The starting design was an antibody Fv set against a mostly helical face of an archaeal ParE toxin, from the parDE type II toxin-antitoxin system.

Target sequence: MFALQLSRTAQRALDKLPPNIARKIFTHLEELKRDPYRPRPLVDIAPVAGSENMYRLRVGKLRVEYEVDEKINIIKLLKIFSKKRKSDYR

Starting design: VH: QVQLVQSGAEVKKPGSSVKVSCRASGGSFNNYAISWVRQAPGQGLEWMGGIIPINGRTHYAQKFQGRVTITADASTSTAYMELSSLRSEDTAVYYCARALGEILSFRHFLPGALAYWGQGTLVTVSS VL: AIRMTQSPSSVSASVGDRVTITCRASQSVGILLAWYQQKPGKAPKLLIYSASYLQSGVPSRFSGSGSGTDFTLTISSLQPEDFATYYCQQSFYSEATFGPGTKVDIK

Predicted starting complex, target first:
């Protein structure tokens, strides 16, 4: 089972979330620690293009970008952000 | 290994207060939530509240709100639980316990799974 | 605070039996559910965390399953040392709550 390490950016984003949304993310993160590579219920992930170790986890409208360091068995949470509408991306 | 050592048993009169200490050793203290859990004789486990030692943020079970105060001293790796206005039904063993995982949020208290437990402190409230 | 219930409240079983204990939460707790074993005069011992993860040092005959509101602890082959009371606990909300416990007696 992997350990979680939060960047300052990710921790600040998490602290700003409404409590029920934060609890939802905590549930998804707990399942992510089990296997950060395999998509499954609560782990709606895709790799970030051009990276072996970076992934994006979807939790409703939120996205969690993370990096896996297998050498020390750590998942580094890099940032948490809201998906913008499709009209905001071309 | 992580160890939690609690202060000794206490006998108290109704209306008084008790303060139980919990000293952690063998691991990090500041980054793990500490919970207090009690168990009256022959009864189940009852979560009372918890603290994030690094910033002192607490969360109390509604039943104990107003009577319980939980504090931590990071320099001595010690947490404290004080219960005031004691009644006979407060006779119980009081446990401290440390969360398995590190704190993920300083704002959103998460008690976590309780991986390490103190030996318990019997508090007897009798006239 | 959410209510936690457990079933059965007690069970008598023989060594080697499969024992199943259920825990129900009044609202979804996701997978943030732990199981504890407590023997008389001792502190509780964490068995299972995150619904299904076995804590280090816990025998593999213990397993957990479930999500949302319904959870199960299973002892695949009961041993004499498994005489104890078992508690579930949710940690999804800031106010944790324990189930009332299930006492397992060995015949």
């Amino acid at each position: 089972m992997f350990a979680l390490q939060l960047s300052r950016t990710a921790q600040r984003a998490l602290d700003k979330l409404p409590p029920n949304i934060a609890r939802k993310i905590f549930t998804h993160l707990e399942e992510l620690k089990r296997d950060p590579y395999r998509p499954r219920p609560l782990v709606d992930i895709a790799p970030v293009a051009g990276s072996e170790n970076m992934y994006r986890l979807r939790v409703g409208k939120l996205r969690v970008e993370y990096e896996v360091d297998e050498k020390i068995n750590i998942i580094k949470l890099l940032k948490i952000f809201s998906k913008k509408r499709k009209s905001d991306y071309r | 290994q992580v160890q939690l050592v609690q202060s000794g048993a206490e006998v108290k009169k109704p209306g008084s207060s008790v303060k139980v200490s919990c000293r952690a050793s063998g691991g990090s203290f500041n980054n793990y939530a500490i919970s207090w859990v009690r168990q009256a004789p022959g009864q189940g486990l009852e979560w009372m509240g918890g603290i994030i030692p690094i910033n002192g943020r607490t969360h109390y079970a509604q039943k104990f709100q107003g009577r319980v105060t939980i504090t931590a001293d990071a320099s001595t790796s010690t947490a404290y639980m004080e219960l005031s206005s004691l009644r006979s039904e407060d006779t119980a063993v009081y446990y401290c316990a440390r969360a398995l995982g590190e704190i993920l949020s300083f704002r959103h208290f998460l008690p976590g799974a309780l991986a390490y437990w103190g030996q318990g402190t019997l508090v007897t409230v009798s006239s | 605070a959410i209510r936690m219930t457990q079933s059965p409240s007690s069970v008598s079983a023989s060594v080697g039996d499969r024992v199943t204990i259920t825990c129900r939460a009044s609202q979804s707790v996701g997978i943030l559910l732990a199981w504890y074993q407590q023997k008389p005069g001792k502190a509780p011992k964490l068995l299972i965390y995150s619904a299904s993860y076995l804590q280090s040092g816990v025998p593999s005959r213990f397993s957990g399953s479930g999500s949302g509101t319904d959870f199960t602890l299973t002892i695949s082959s009961l041993q004499p040392e498994d005489f104890a009371t078992y508690y579930c606990q949710q940690s999804f909300y800031s106010e944790a709550t324990f189930g009332p416990g299930t006492k397992v007696d060995i015949k």

Numbering runs sequentially along each chain. Heavy-chain CDR-H3 gathered Leu104, Ser105, His108 and Leu110 around target Phe26 and made hydrogen bonds at and around target Asp15. The light chain covered target Glu30 and Arg34 with CDR-L1 and CDR-L2, and target Arg23 with CDR-L3.

All structures and outcomes here are predictions, with no measured affinities behind them. Each round mutated the best design so far, called the parent sequence.

## Round 1: light-chain 53 and 92

With light-chain Y53R + F92W, predicted affinity decreased. Tyr53 had rested against target Met1 and Arg34. Arg53 lost Met1 and gained a salt bridge to target Glu31, but put its positive charge beside Arg34, a possible penalty. Trp92 stayed on target Arg23 and added a backbone hydrogen bond. Contacts shifted elsewhere too, so neither mutation could be blamed alone.

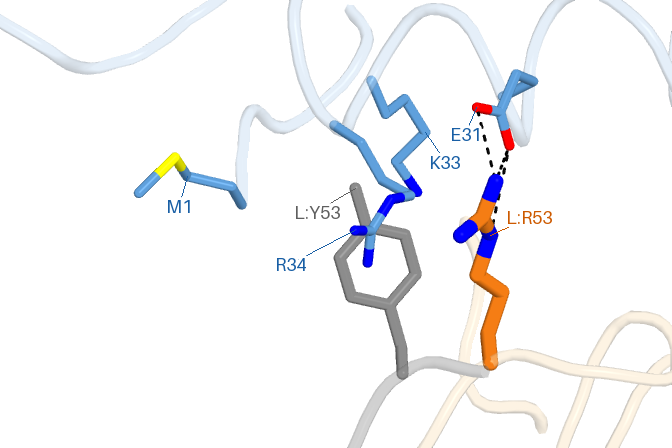
Light-chain Y53R near target Met1, Glu31 and Arg34, with the old side chain gray, the new one orange and target residues blue. In every panel, a dashed line is a polar contact in that particular model; the text goes by what most predictions agree on, which may be fewer bonds.

## Round 2: heavy-chain 104, light-chain 50

Heavy-chain L104D + light-chain S50L decreased predicted affinity sharply. Leu104 had packed against target Leu4 and Phe26, while Ser50 had hydrogen-bonded to target Glu30. The variant could not be placed reliably, but a charge in a greasy patch and the loss of a hydroxyl were both plausible costs.

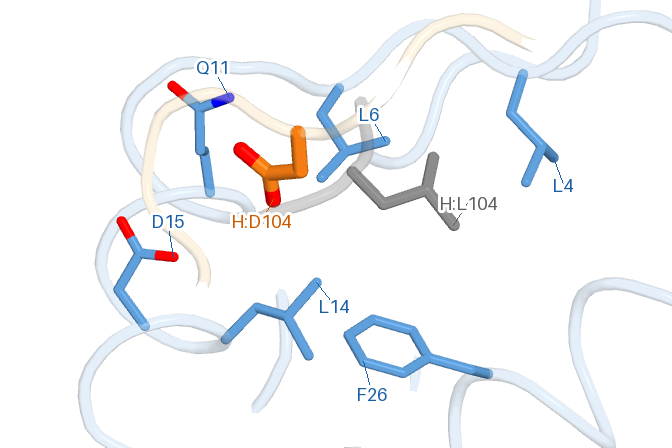
Heavy-chain L104D overlaid on the parent pose, near target Leu4, Leu6 and Phe26.

## Round 3: light-chain 31 and 53

Light-chain I31L + Y53V left predicted affinity essentially unchanged, and the parent sequence stayed. Leu31 kept target Glu31 but lost Glu30 and Leu42, and Val53 kept target Met1 but lost Arg34. Those packing contacts therefore seemed dispensable.

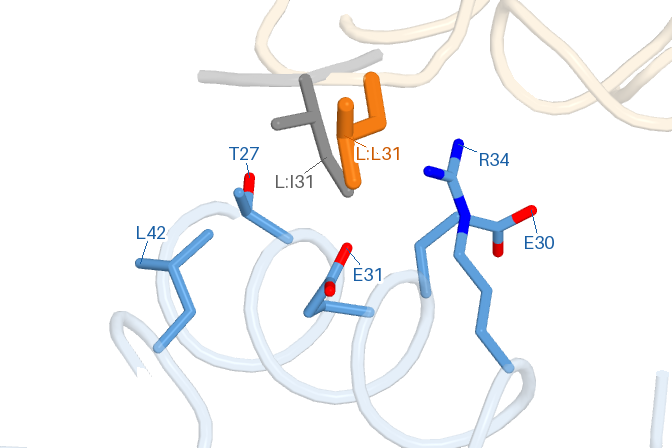
Light-chain I31L beside target Glu30, Glu31 and Leu42.

## Round 4: heavy-chain 105, light-chain 50

A large decrease in predicted affinity followed heavy-chain S105R + light-chain S50E. Both serines had hydrogen-bonded to target acids, Asp15 and Glu30 respectively, and no dependable pose emerged without them. Arginine may have been too bulky, and glutamate may have been repelled by Glu30.

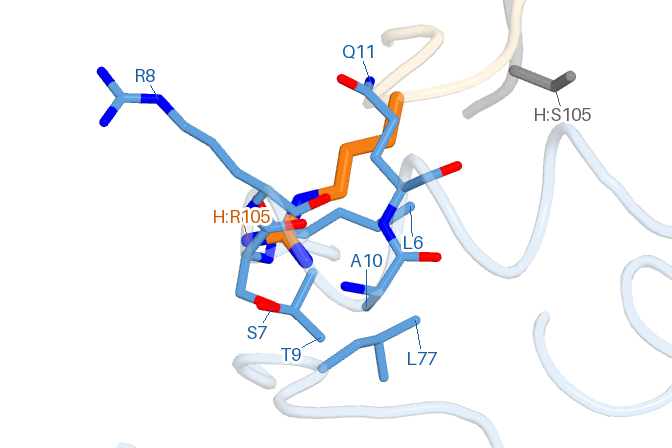
Heavy-chain S105R overlaid on the parent pose, near target Leu6, Arg8 and Gln11.

## Round 5: light-chain 32 and 92

Light-chain L32M + F92Y increased predicted affinity, and both entered the parent sequence. Met32 lay against target Glu30 and Tyr92 against target Arg23, just as their predecessors had, so the contacts did not explain the gain. A more flexible chain and a more polar ring might simply have suited these charged neighbours.

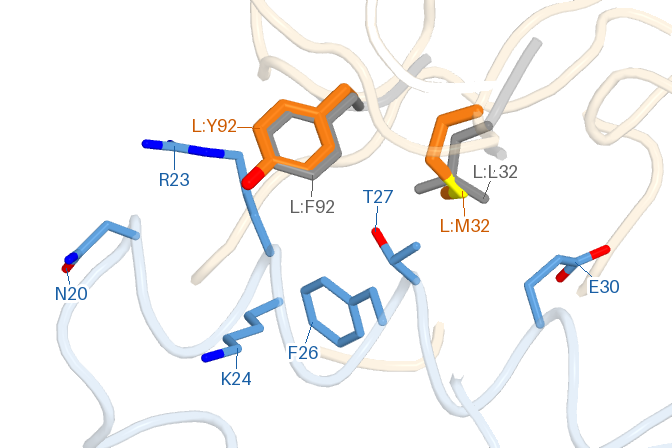
Light-chain L32M + F92Y with target Arg23, Phe26 and Glu30.

## Round 6: heavy-chain 106 and 110

For heavy-chain F106L + L110Q, predicted affinity increased, and the pair was carried forward. Leu106 preserved the packing on target Gln11 and the backbone hydrogen bond to Asp15, while Gln110 still met target Phe26.

The new contacts came from their heavy-chain neighbours: Leu104 gained a backbone hydrogen bond to target Gln11, Ser105 reached target Leu14, and His108 pressed against target Asp15. The two mutations together may have let the loop settle closer.

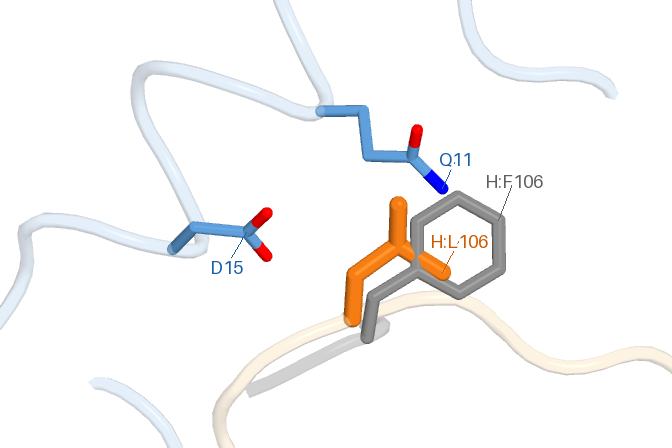
Heavy-chain F106L beside target Gln11 and Asp15.

## Round 7: light-chain 50 and 53

Light-chain S50Y + Y53L brought a steep decrease in predicted affinity. In the parent sequence, Ser50 had hydrogen bonds to target Glu30 and, through backbone, Arg34, while Tyr53 leaned on target Met1 and Arg34. Crowding by the larger Tyr50 was possible, though the variant's placement was too uncertain to tell.

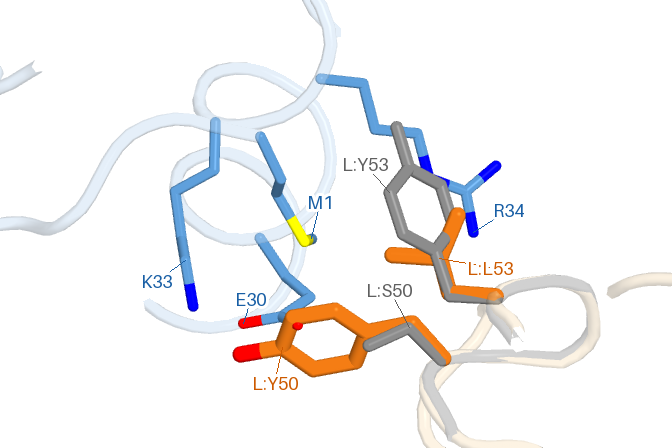
Light-chain S50Y + Y53L overlaid on the parent pose, near target Met1, Glu30 and Arg34.

## Round 8: heavy-chain 107, light-chain 53

Heavy-chain R107I + light-chain Y53S increased predicted affinity and joined the parent sequence. Ile107 lay against target Asp15 as arginine had, suggesting that no positive charge was needed there. Ser53 traded the ring's packing on target Met1 and Arg34 for a hydrogen bond to Arg34. A small hydroxyl is a reasonable partner for arginine, although its contribution was not isolated.

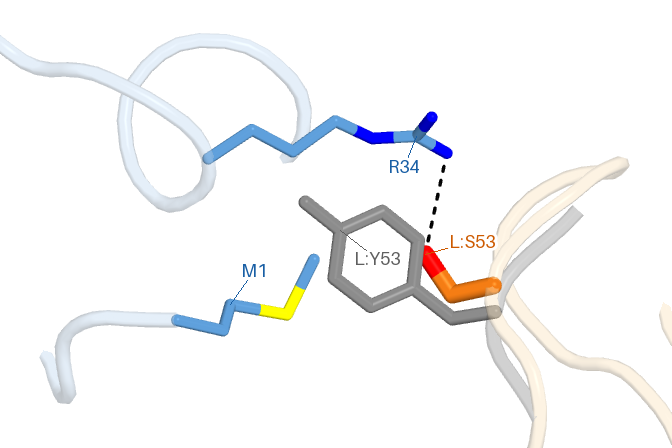
Light-chain Y53S with target Met1 and Arg34.

## Round 9: light-chain 92 and 93

After light-chain Y92R + Y93R, predicted affinity decreased greatly. Both tyrosines had lain against target Arg23, and the variant had no trustworthy pose. Aromatic rings pair well with arginine, whereas two added positive charges probably repelled it.

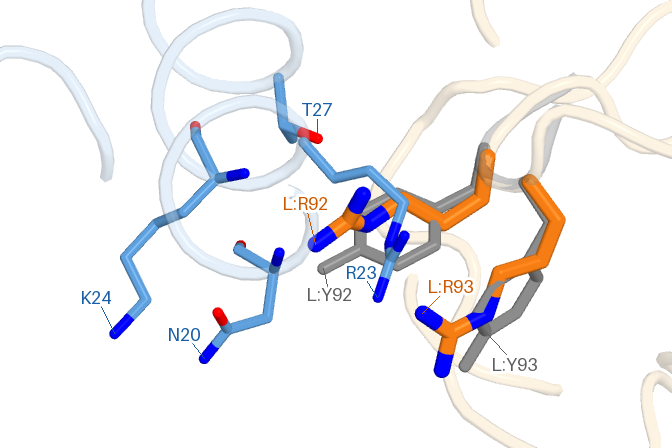
Light-chain Y92R + Y93R overlaid on the parent pose, near target Arg23 and Lys24.

## Round 10: light-chain 30 and 50

Light-chain G30D + S50Y decreased predicted affinity by a wide margin. Gly30 had only grazed target Thr27, whereas Asp30 packed against it and formed a salt bridge with target Lys24. Tyr50 kept the serine's contacts.

These local contacts did not explain the drop. Elsewhere, heavy-chain His108 lost its hydrogen bond to the target Leu14 backbone, and light-chain Ile31 lost target Glu30. As S50Y also featured in round 7, its bulk was a reasonable suspect.

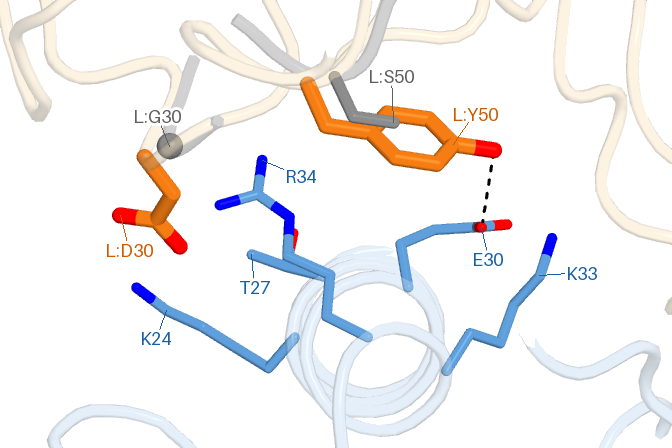
Light-chain G30D + S50Y with target Lys24, Thr27, Glu30 and Arg34.

## Round 11: heavy-chain 105, light-chain 31

With heavy-chain S105N + light-chain I31N came a large decrease in predicted affinity. Ser105 had fitted against target Leu14 and Phe26 while bonding to Asp15, and Ile31 had covered target Glu30 and Glu31. No reliable pose resulted. Asparagine can also hydrogen-bond, but it may have been too large for the serine's space.

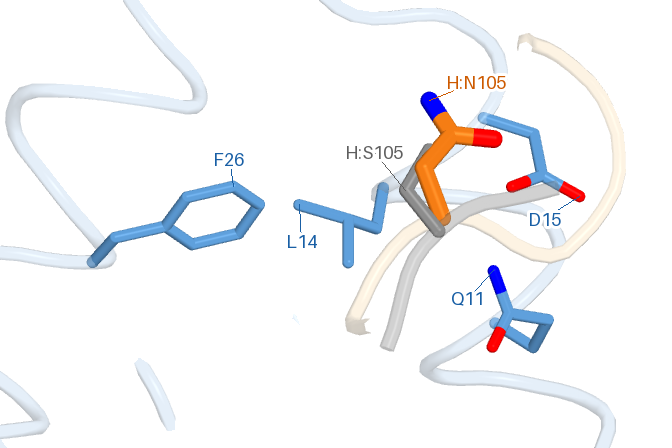
Heavy-chain S105N among target Gln11, Leu14, Asp15 and Phe26.

## Round 12: heavy-chain 105, light-chain 93

Heavy-chain S105N + light-chain Y93W decreased predicted affinity sharply. The binding mode was unresolved, so it was unclear whether Trp93 could replace tyrosine against target Arg23. A second large drop with S105N pointed toward position 105, without clearing either partner mutation.

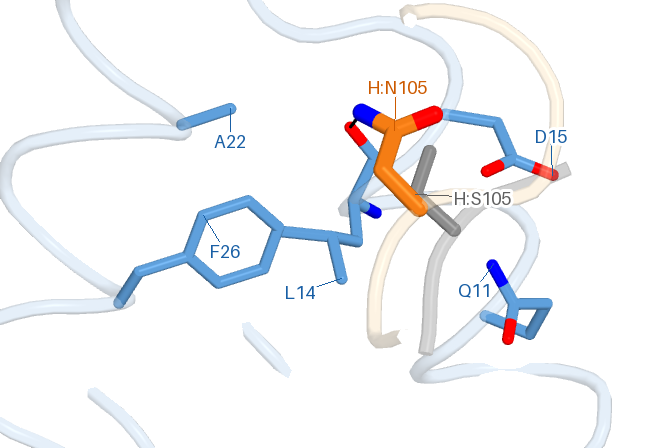
Heavy-chain S105N with target Leu14, Asp15, Ala22 and Phe26.

## Round 13: heavy-chain 106, light-chain 93

Under heavy-chain L106V + light-chain Y93N, predicted affinity decreased. Val106 kept the backbone hydrogen bond to target Asp15 but no longer reached Gln11, and Asn93 only brushed target Arg23. Light-chain Ser53 also lost its bond to target Arg34. Both replacements seemed too short to preserve the earlier packing.

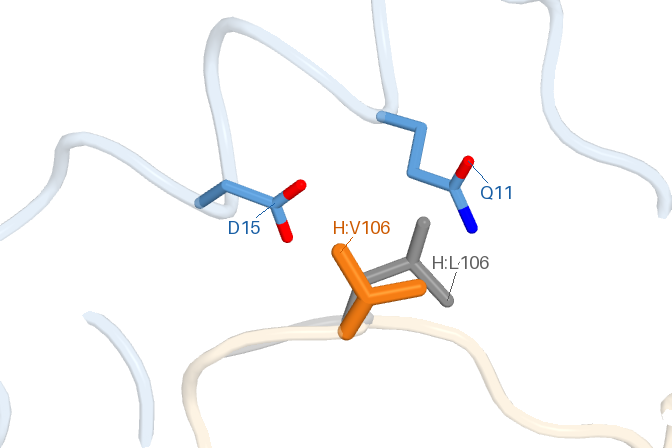
Heavy-chain L106V beside target Gln11 and Asp15.

## Round 14: heavy-chain 104, light-chain 93

Heavy-chain L104V + light-chain Y93R produced a major decrease in predicted affinity. Leu104 had spanned target Leu4, Leu6 and Phe26, and Tyr93 had met target Arg23. With no credible pose, the likely explanations were valine falling short of the hydrophobic patch, arginine facing a like charge, or both.

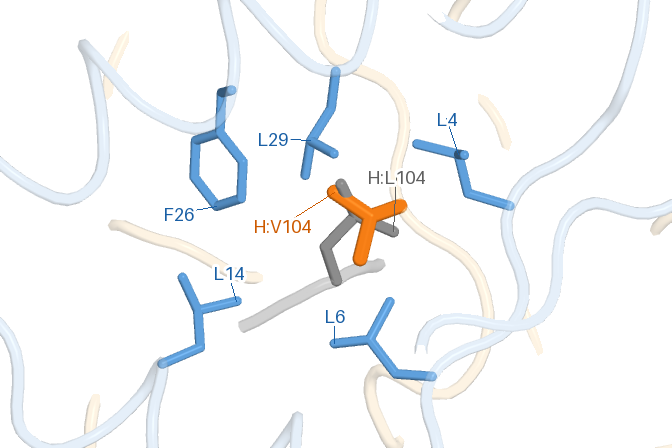
Heavy-chain L104V near target Leu4, Leu6 and Phe26.

## Round 15: heavy-chain 105, light-chain 49

With heavy-chain S105G + light-chain Y49F, predicted affinity decreased steeply. Gly105 lost the hydrogen bond to target Asp15 and the packing on Leu14 and Phe26, and heavy-chain His108 lost its bond to the Asp15 backbone. Framework residue Phe49 still touched target Met1, making the missing serine side chain the likelier cause.

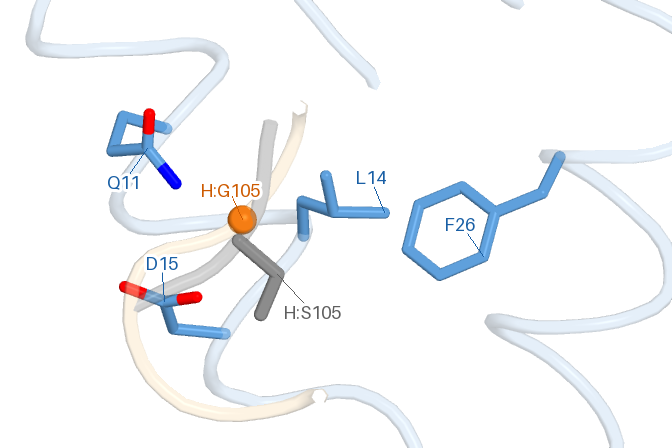
Heavy-chain S105G with target Leu14, Asp15 and Phe26.

## The resulting design

The best design came from round 8, with predicted affinity greatly increased over the start and a confidently modelled interface. It carried heavy-chain F106L + R107I + L110Q and light-chain L32M + Y53S + F92Y.

Final design: VH: QVQLVQSGAEVKKPGSSVKVSCRASGGSFNNYAISWVRQAPGQGLEWMGGIIPINGRTHYAQKFQGRVTITADASTSTAYMELSSLRSEDTAVYYCARALGEILSLIHFQPGALAYWGQGTLVTVSS VL: AIRMTQSPSSVSASVGDRVTITCRASQSVGIMLAWYQQKPGKAPKLLIYSASSLQSGVPSRFSGSGSGTDFTLTISSLQPEDFATYYCQQSYYSEATFGPGTKVDIK

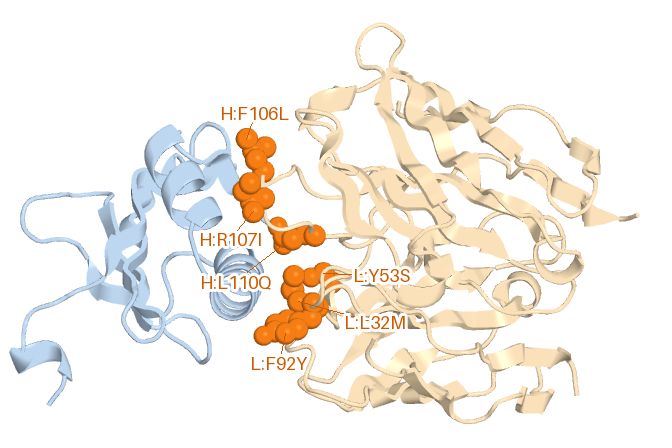
The final complex, with the target pale blue, the binder pale orange and side chains that differ from the start as orange spheres.

## What the predictions favored

Mutations came in pairs, so preferences at single positions remained inferences. On the heavy chain, the predictions favored leucine at 104 for the patch formed by target Leu4, Leu6 and Phe26, and serine at 105 for target Asp15. Leucine at 106 was long enough to reach target Gln11, and 107 needed no charge. His108, never mutated, bonded to the target backbone at Leu14, Asp15 and Leu17.

On the light chain, they favored small hydroxyl side chains at 50 and 53 facing target Glu30 and Arg34, and tyrosines at 92 and 93 against target Arg23. They disfavored designs that put arginine beside target Arg23 or Arg34, shortened or charged heavy-chain Leu104, or replaced heavy-chain Ser105 or light-chain Ser50. A new salt bridge did not raise predicted affinity in either design that gained one.